# Mutating a minibinder against a Salicaceae TF-B3 domain-containing protein

The target was a TF-B3 domain-containing protein from Salicaceae, possibly a single domain of it.

Target sequence: MEIFTKQLTSIDIERGLVLPTDSNLEPLPPFHGARTIELSTMVVVQSAAGITTLLGGEPVTIHCSTRLGRLTFTRGWHDIARCAGLGSGDIVTFYQDDNEGAQYKMIVRSAG

Starting binder sequence: HLSYPEQMAIIERDWAGILARPLAGKTKRQVRRSKRNNLRFLREQYEAGNLTEEQYRQMGQIIERIFAYLIERAPDQ

Computed backbone of the complex, before any changes:
């Protein structure tokens, strides 16, 4: 179940991934009054040739919190962006998927 | 146009970074677990029909070479 697809901006890289306003939030866990929730995700890196591999081979924990009324991936996201070499223009798809002990899956695709 | 060997060399270069950066500071045990998971993911891609037999074999060799290097350099435990 897809939560969002986004073409990254420089702000997403530098300050945190801001979820699109049209994101499907139903698969996300409730905050239960906390300011931040943790999401466990597998990260798949797709090359321009369409060939994929796993970033690090294990689930990555990302933090999701509200920033100026918008949900934002913060801690953990910077590590993903750095390790996968992401930049402005790259595409991220995030969706619910119960795979390899993670509840979510992120596919990151370099624009080149 | 890139030849097939040139394409494979680019894949190996890119994967070396993608696989190595998250494992900085990890132990040999953690690196071996990552290797196992990456090989399983590759096998799943092949079984789903997303790779030819040749692609599967060559990408497996790339993973083996990268992880041999990473395991050797990782601290024991």
């Amino acid at each position: 179940m897809e939560i969002f697809t986004k073409q990254l901006t420089s702000i997403d890289i530098e300050r945190g991934l801001v979820l699109p306003t049209d994101s499907n939030l139903e698969p996300l866990p409730p905050f239960h009054g906390a300011r931040t929730i943790e999401l466990s995700t597998m990260v798949v890196v797709q090359s321009a040739a369409g060939i994929t591999t796993l970033l690090g081979g294990e689930p990555v924990t990302i933090h999701c919190s509200t920033r100026l009324g918008r949900l934002t991936f913060t801690r953990g996201w910077h590590d993903i962006a750095r390790c996968a070499g992401l930049g402005s223009g790259d595409i991220v798809t995030f969706y619910q998927d119960d795979n390899e002990g993670a509840q979510y899956k992120m596919i990151v695709r370099s624009a080149g | 146009h890139l030849s097939y060997p040139e394409q494979m060399a680019i894949i190996e270069r890119d994967w070396a970074g993608i696989l190595a950066r998250p494992l900085a500071g990890k132990t040999k045990r953690q690196v071996r677990r990552s290797k196992r998971n990456n090989l399983r993911f590759l096998r799943e891609q092949y079984e789903a029909g997303n790779l030819t037999e040749e692609q599967y074999r060559q990408m497996g060799q790339i993973i083996e070479r990268i992880f041999a290097y990473l395991i050797e350099r990782a601290p024991d435990q």

All structures and binding effects described here were computed, not measured.

## Step 1: R21D+E44D

R21D+E44D was predicted to bind far worse than the starting design, which remained the baseline. On binder helix 1, R21 had packed against target C83 and hydrogen-bonded to its backbone, while E44 on helix 2 lay near the similarly charged target E100. The variant had no reliable pose. Aspartate plausibly lacked arginine's reach, and D44 kept the negative charge.

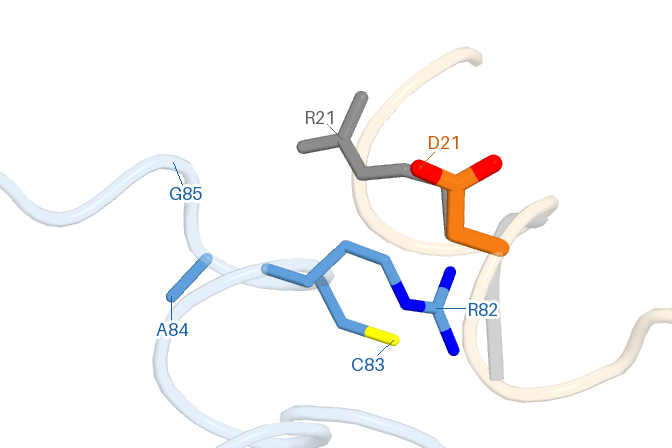
R21D overlaid on the earlier pose near target R82 to G85, with the old side chain gray, the new one orange and target residues blue. Only one of the repeated predictions is pictured each time, with dashes for its possible hydrogen bonds; the description keeps to bonds found in a majority of the models.

## Step 2: L19W+M59W

L19W+M59W underperformed in silico and was dropped. Binder L19 on helix 1 had grazed target T53 and L54, and M59 on helix 3 had rested against target I51. The variant could not be placed confidently; either tryptophan may have been too bulky.

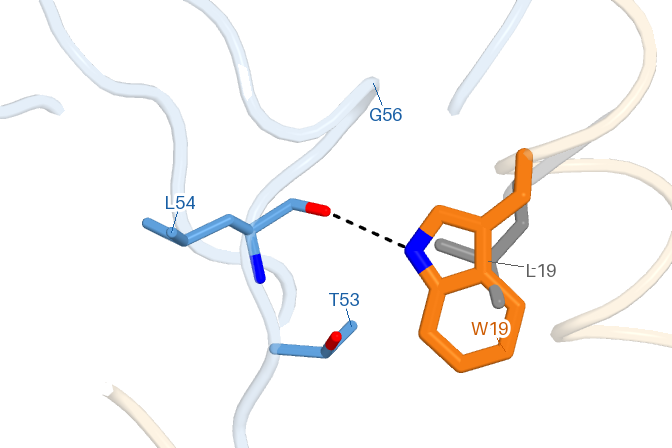
L19W beside target T53, L54 and G56.

## Step 3: W15Y+I18R

W15Y+I18R, both on helix 1, was predicted to improve binding and became the baseline. Y15 kept tryptophan's contact with target T53 but lost target I51. R18 preserved the packing on target V45 and L55, adding a hydrogen bond to T53 and a backbone-to-backbone bond with G56. Binder Q45 gained a bond to target T52, while binder N38 traded its T53 bond for packing on target L54. Arginine's long stem and polar tip seemed to suit this mixed surface, though the step did not separate the mutations.

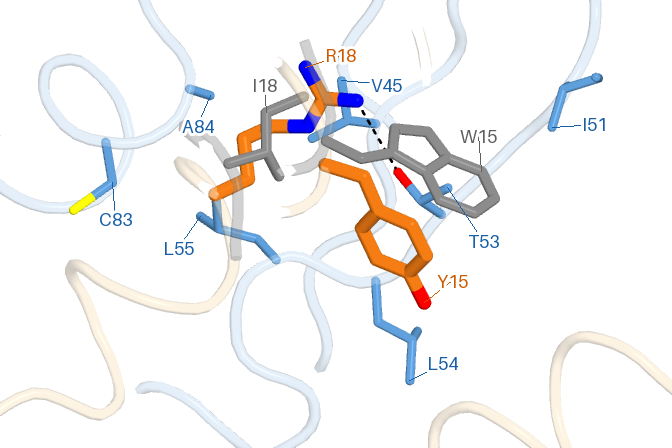
W15Y+I18R with target V45, I51, T53 and L55.

## Step 4: N37D

N37D was predicted to impair binding severely and was discarded. On helix 2, N37 had hydrogen-bonded to the backbone of target G57. Aspartate lacks the amide's donor group, which might explain why no dependable pose emerged.

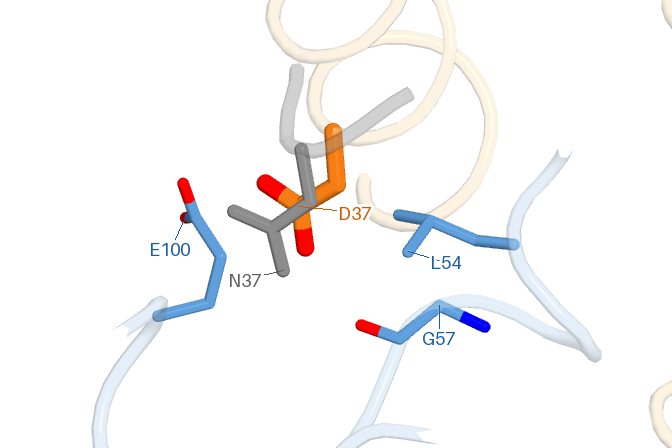
N37D with target L54, G57 and E100.

## Step 5: R21I

R21I was predicted to bind worse, so R21 stayed. Isoleucine still packed against target C83 but lost the hydrogen bond to its backbone, and binder R18 lost its backbone bond with target G56. Packing alone apparently could not replace arginine here.

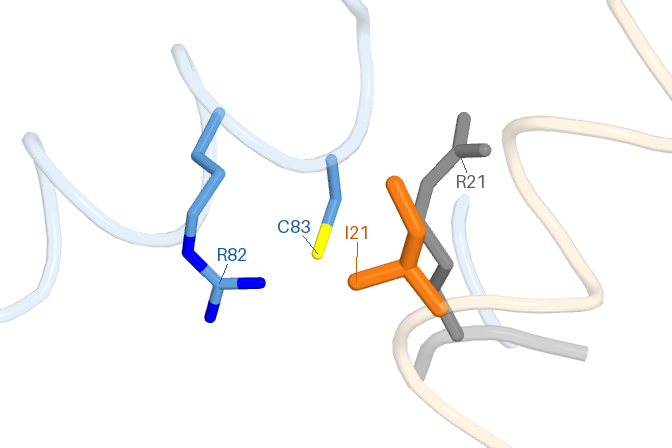
R21I beside target R82 and C83.

## Step 6: R18A

R18A underperformed heavily in silico and was dropped. Arginine had packed on target V45 and L55 and bonded to T53, whereas alanine only brushed L55 and G56. Binder N38 gained hydrogen bonds to target T53 and L54, apparently too little to compensate.

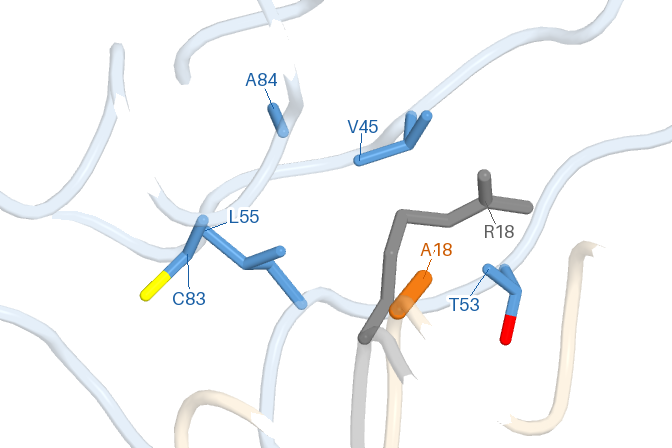
R18A with target V45, T53 and L55.

## Step 7: Q55Y

With Q55Y on helix 3, the design was predicted to bind far worse, and the baseline stood. Glutamine had only skimmed target I51, and the variant lacked a credible pose. So marginal a contact did not explain the loss.

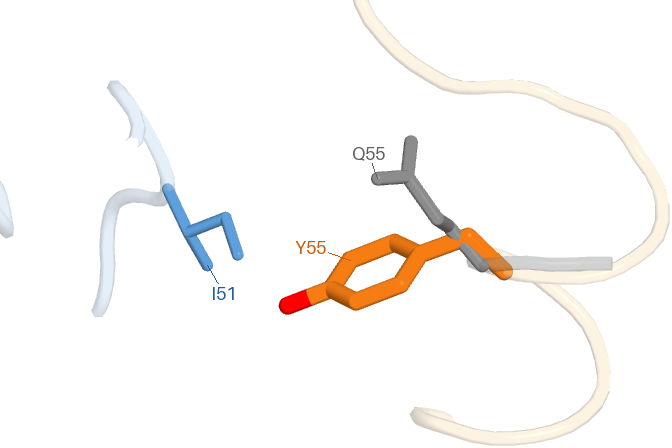
Q55Y beside target I51.

## Step 8: P22L

P22L outperformed the baseline in silico and was carried forward. On helix 1, proline had contacted target G56 and C83; leucine lay against L55 and C83. Binder M8 and I11 gained packing on target I51, and R18 exchanged its bond with target G56 for one to the L54 backbone, although R21 stopped packing on C83. A larger aliphatic side chain probably suited this nonpolar patch.

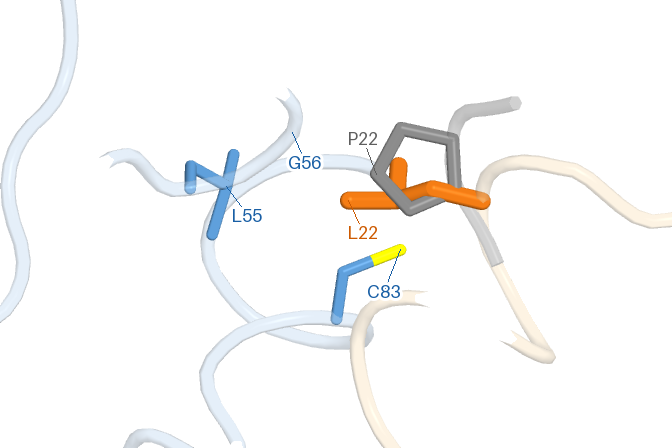
P22L with target L55, G56 and C83.

## Step 9: R18V+F41E

R18V+F41E was predicted to impair binding greatly and was rejected. R18 had hydrogen-bonded to target T53 and the L54 and L55 backbones, while F41 on helix 2 covered target V44, T52, T53 and L54. No trustworthy pose remained. Valine lacked a polar tip and glutamate replaced a hydrophobic ring with a charge, so either could have been responsible.

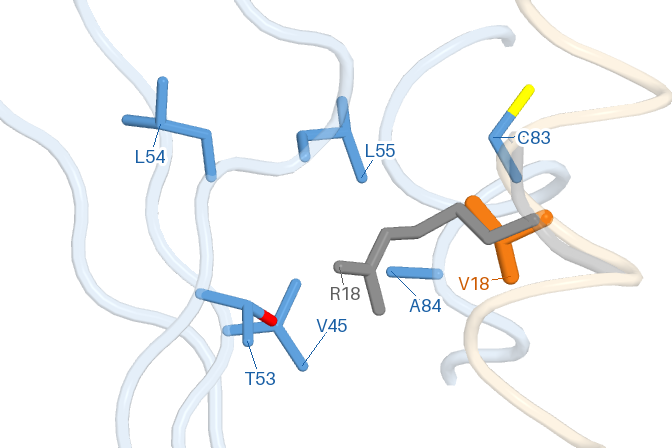
R18V overlaid on the earlier pose, with target V45, T53, L54 and L55.

## Step 10: R33Y+S34N

R33Y+S34N was predicted to bind about as well as the baseline and was not adopted. On helix 2, R33's salt bridge to target E58 and S34's bond to the target G56 backbone gave way to glancing contacts. These polar links therefore seemed dispensable.

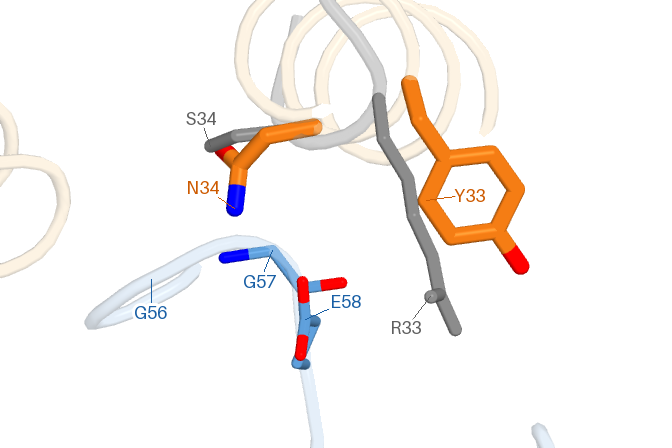
R33Y+S34N beside target G56, G57 and E58.

## Step 11: N38F

In silico, N38F underperformed by a wide margin and was set aside. N38 on helix 2 had packed against target L54, and the variant could not be positioned reliably. The site may have had no room for a ring.

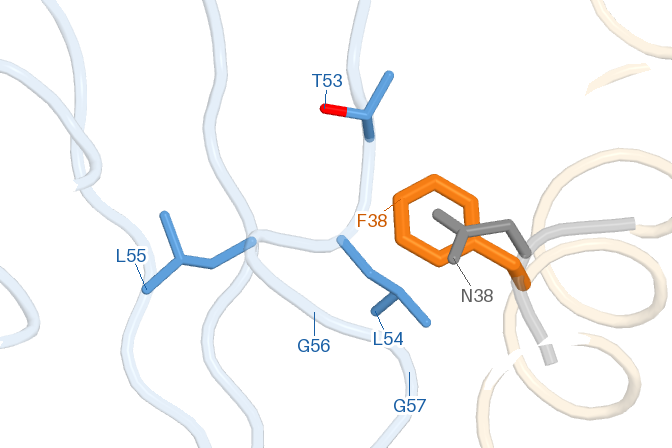
N38F alongside target T53 to G57.

## Step 12: F41S

F41S was predicted to bind much worse, so F41 was retained. Serine kept the contact with target L54 but lost V44, T52 and T53. Binder Q45 engaged target T52 more closely, yet seemingly could not replace the ring's broad coverage of the strands.

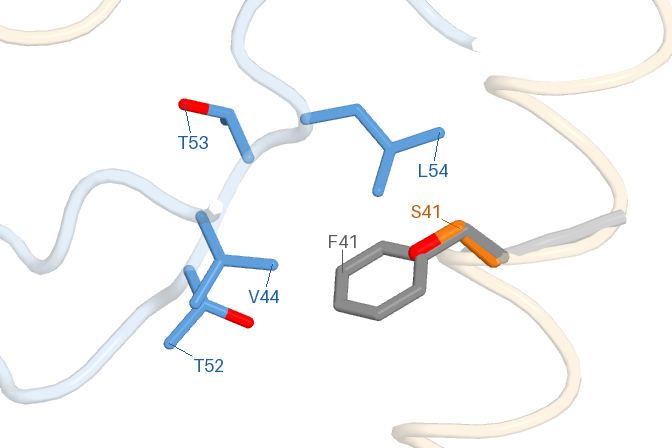
F41S with target V44, T52, T53 and L54.

## Step 13: L51I+Q55L

L51I+Q55L was predicted to impair binding sharply and was dropped. Binder L51, in a loop, and Q55 both packed on target I51 in this baseline. The new leucine kept that contact, but the new isoleucine had no stable partner, and binder I11 lost target S47. Altered branching in the loop may have mattered, but neither mutation was tested alone.

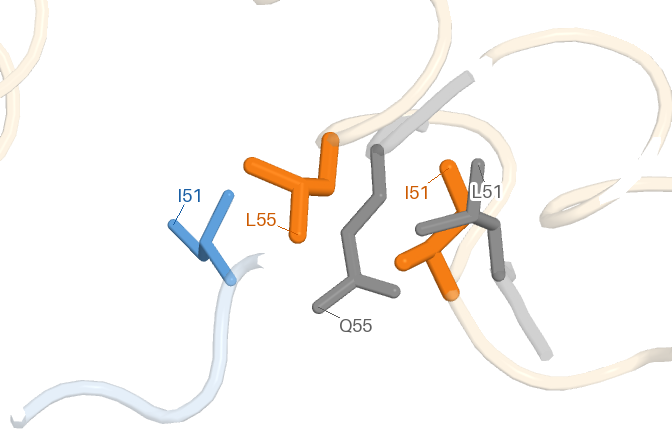
L51I+Q55L around target I51.

## Step 14: F41S+M59Y

F41S+M59Y strongly underperformed in silico, leaving the baseline unchanged. F41 had covered the target strands and M59 had touched target I51; the variant gave no convincing pose. Because F41S alone had already been very costly, the effect of M59Y stayed unclear.

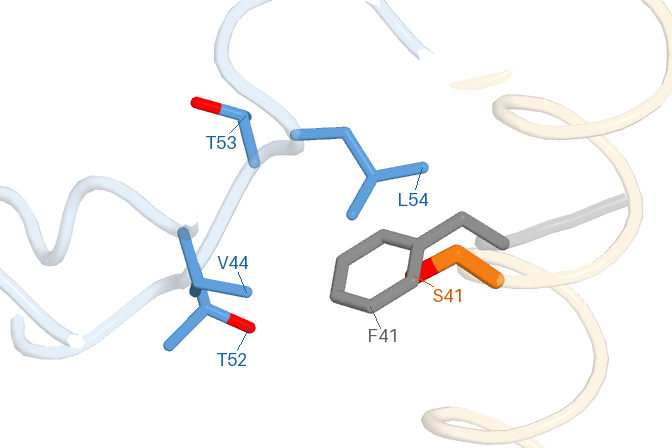
F41S facing target V44, T52, T53 and L54.

## Step 15: R18Y

R18Y was predicted to bind far worse and was not kept. Tyrosine packed on target L55 and C83 but lost V45 and arginine's hydrogen bonds. Binder Y15 gained a bond to the target L54 backbone, but the rigid ring at position 18 apparently could not stand in for a flexible hydrogen-bond donor.

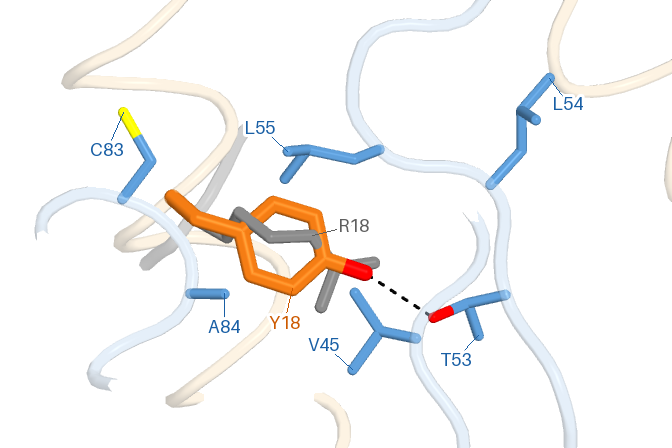
R18Y with target V45, T53, L55 and C83.

## Step 16: R18I

R18I, restoring the starting residue, was predicted to impair binding severely and was discarded. Isoleucine could not supply arginine's side-chain hydrogen bonds around target T53, and no reliable pose was found. With Y15 still present, this supported a role for R18 itself.

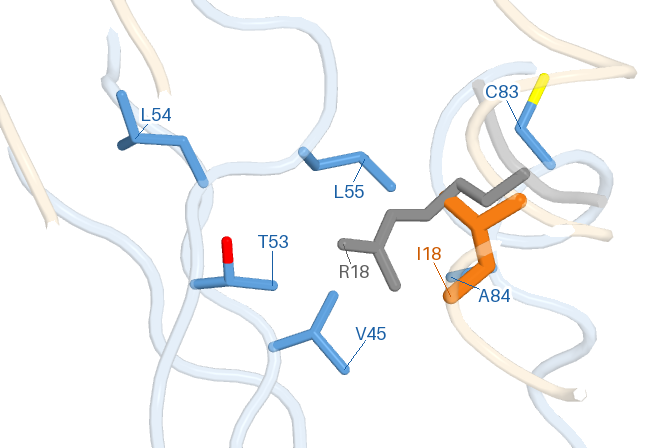
R18I with target V45, T53, L54 and L55.

## Step 17: L22I

L22I was predicted to bind better and became the baseline. Isoleucine kept target L55 and C83 and added G56, while binder R21 regained its packing on C83. R18 shifted from target C83 to A84 and lost its bonds to the L54 and L55 backbones, keeping the one to T53. A snugger fit may have outweighed those losses.

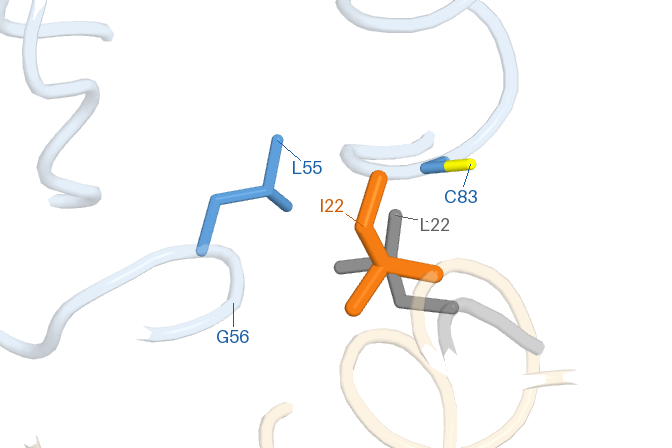
L22I with target L55, G56 and C83.

## Final design: W15Y+I18R+P22I

The best design carried W15Y+I18R+P22I. It was predicted to bind far better than the start, with a confidently modelled interface.

Final binder sequence: HLSYPEQMAIIERDYAGRLARILAGKTKRQVRRSKRNNLRFLREQYEAGNLTEEQYRQMGQIIERIFAYLIERAPDQ

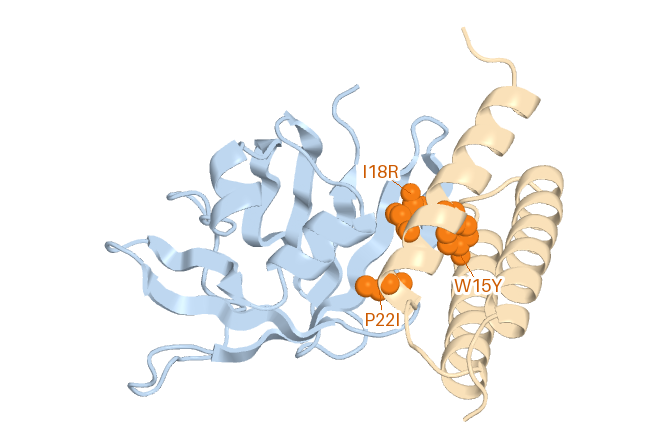
The final complex, with the target pale blue, the binder pale orange and the side chains changed by W15Y+I18R+P22I as orange spheres.

## What this target wants from a binder

The predictions favored a binder covering the target's strand and loop from I51 to G57, plus the patch around C83. The clearest anchors were binder R18, combining packing on target V45 and L55 with a hydrogen bond to T53, and F41, spreading a hydrophobic ring across the strands. Near target C83, they preferred a hydrogen-bonding arginine at binder position 21 and a branched aliphatic residue at 22, isoleucine over leucine over proline.

They also favored keeping small amides at binder positions 37 and 38, and keeping binder M8, I11, L51, Q55 and M59 around target I51, although of that group only Q55 was mutated alone. Binder positions 33 and 34 tolerated the pair of mutations tried. The predictions argued against replacing R18, shrinking F41, putting an acid at 37, or introducing aromatic rings at 38 or 55.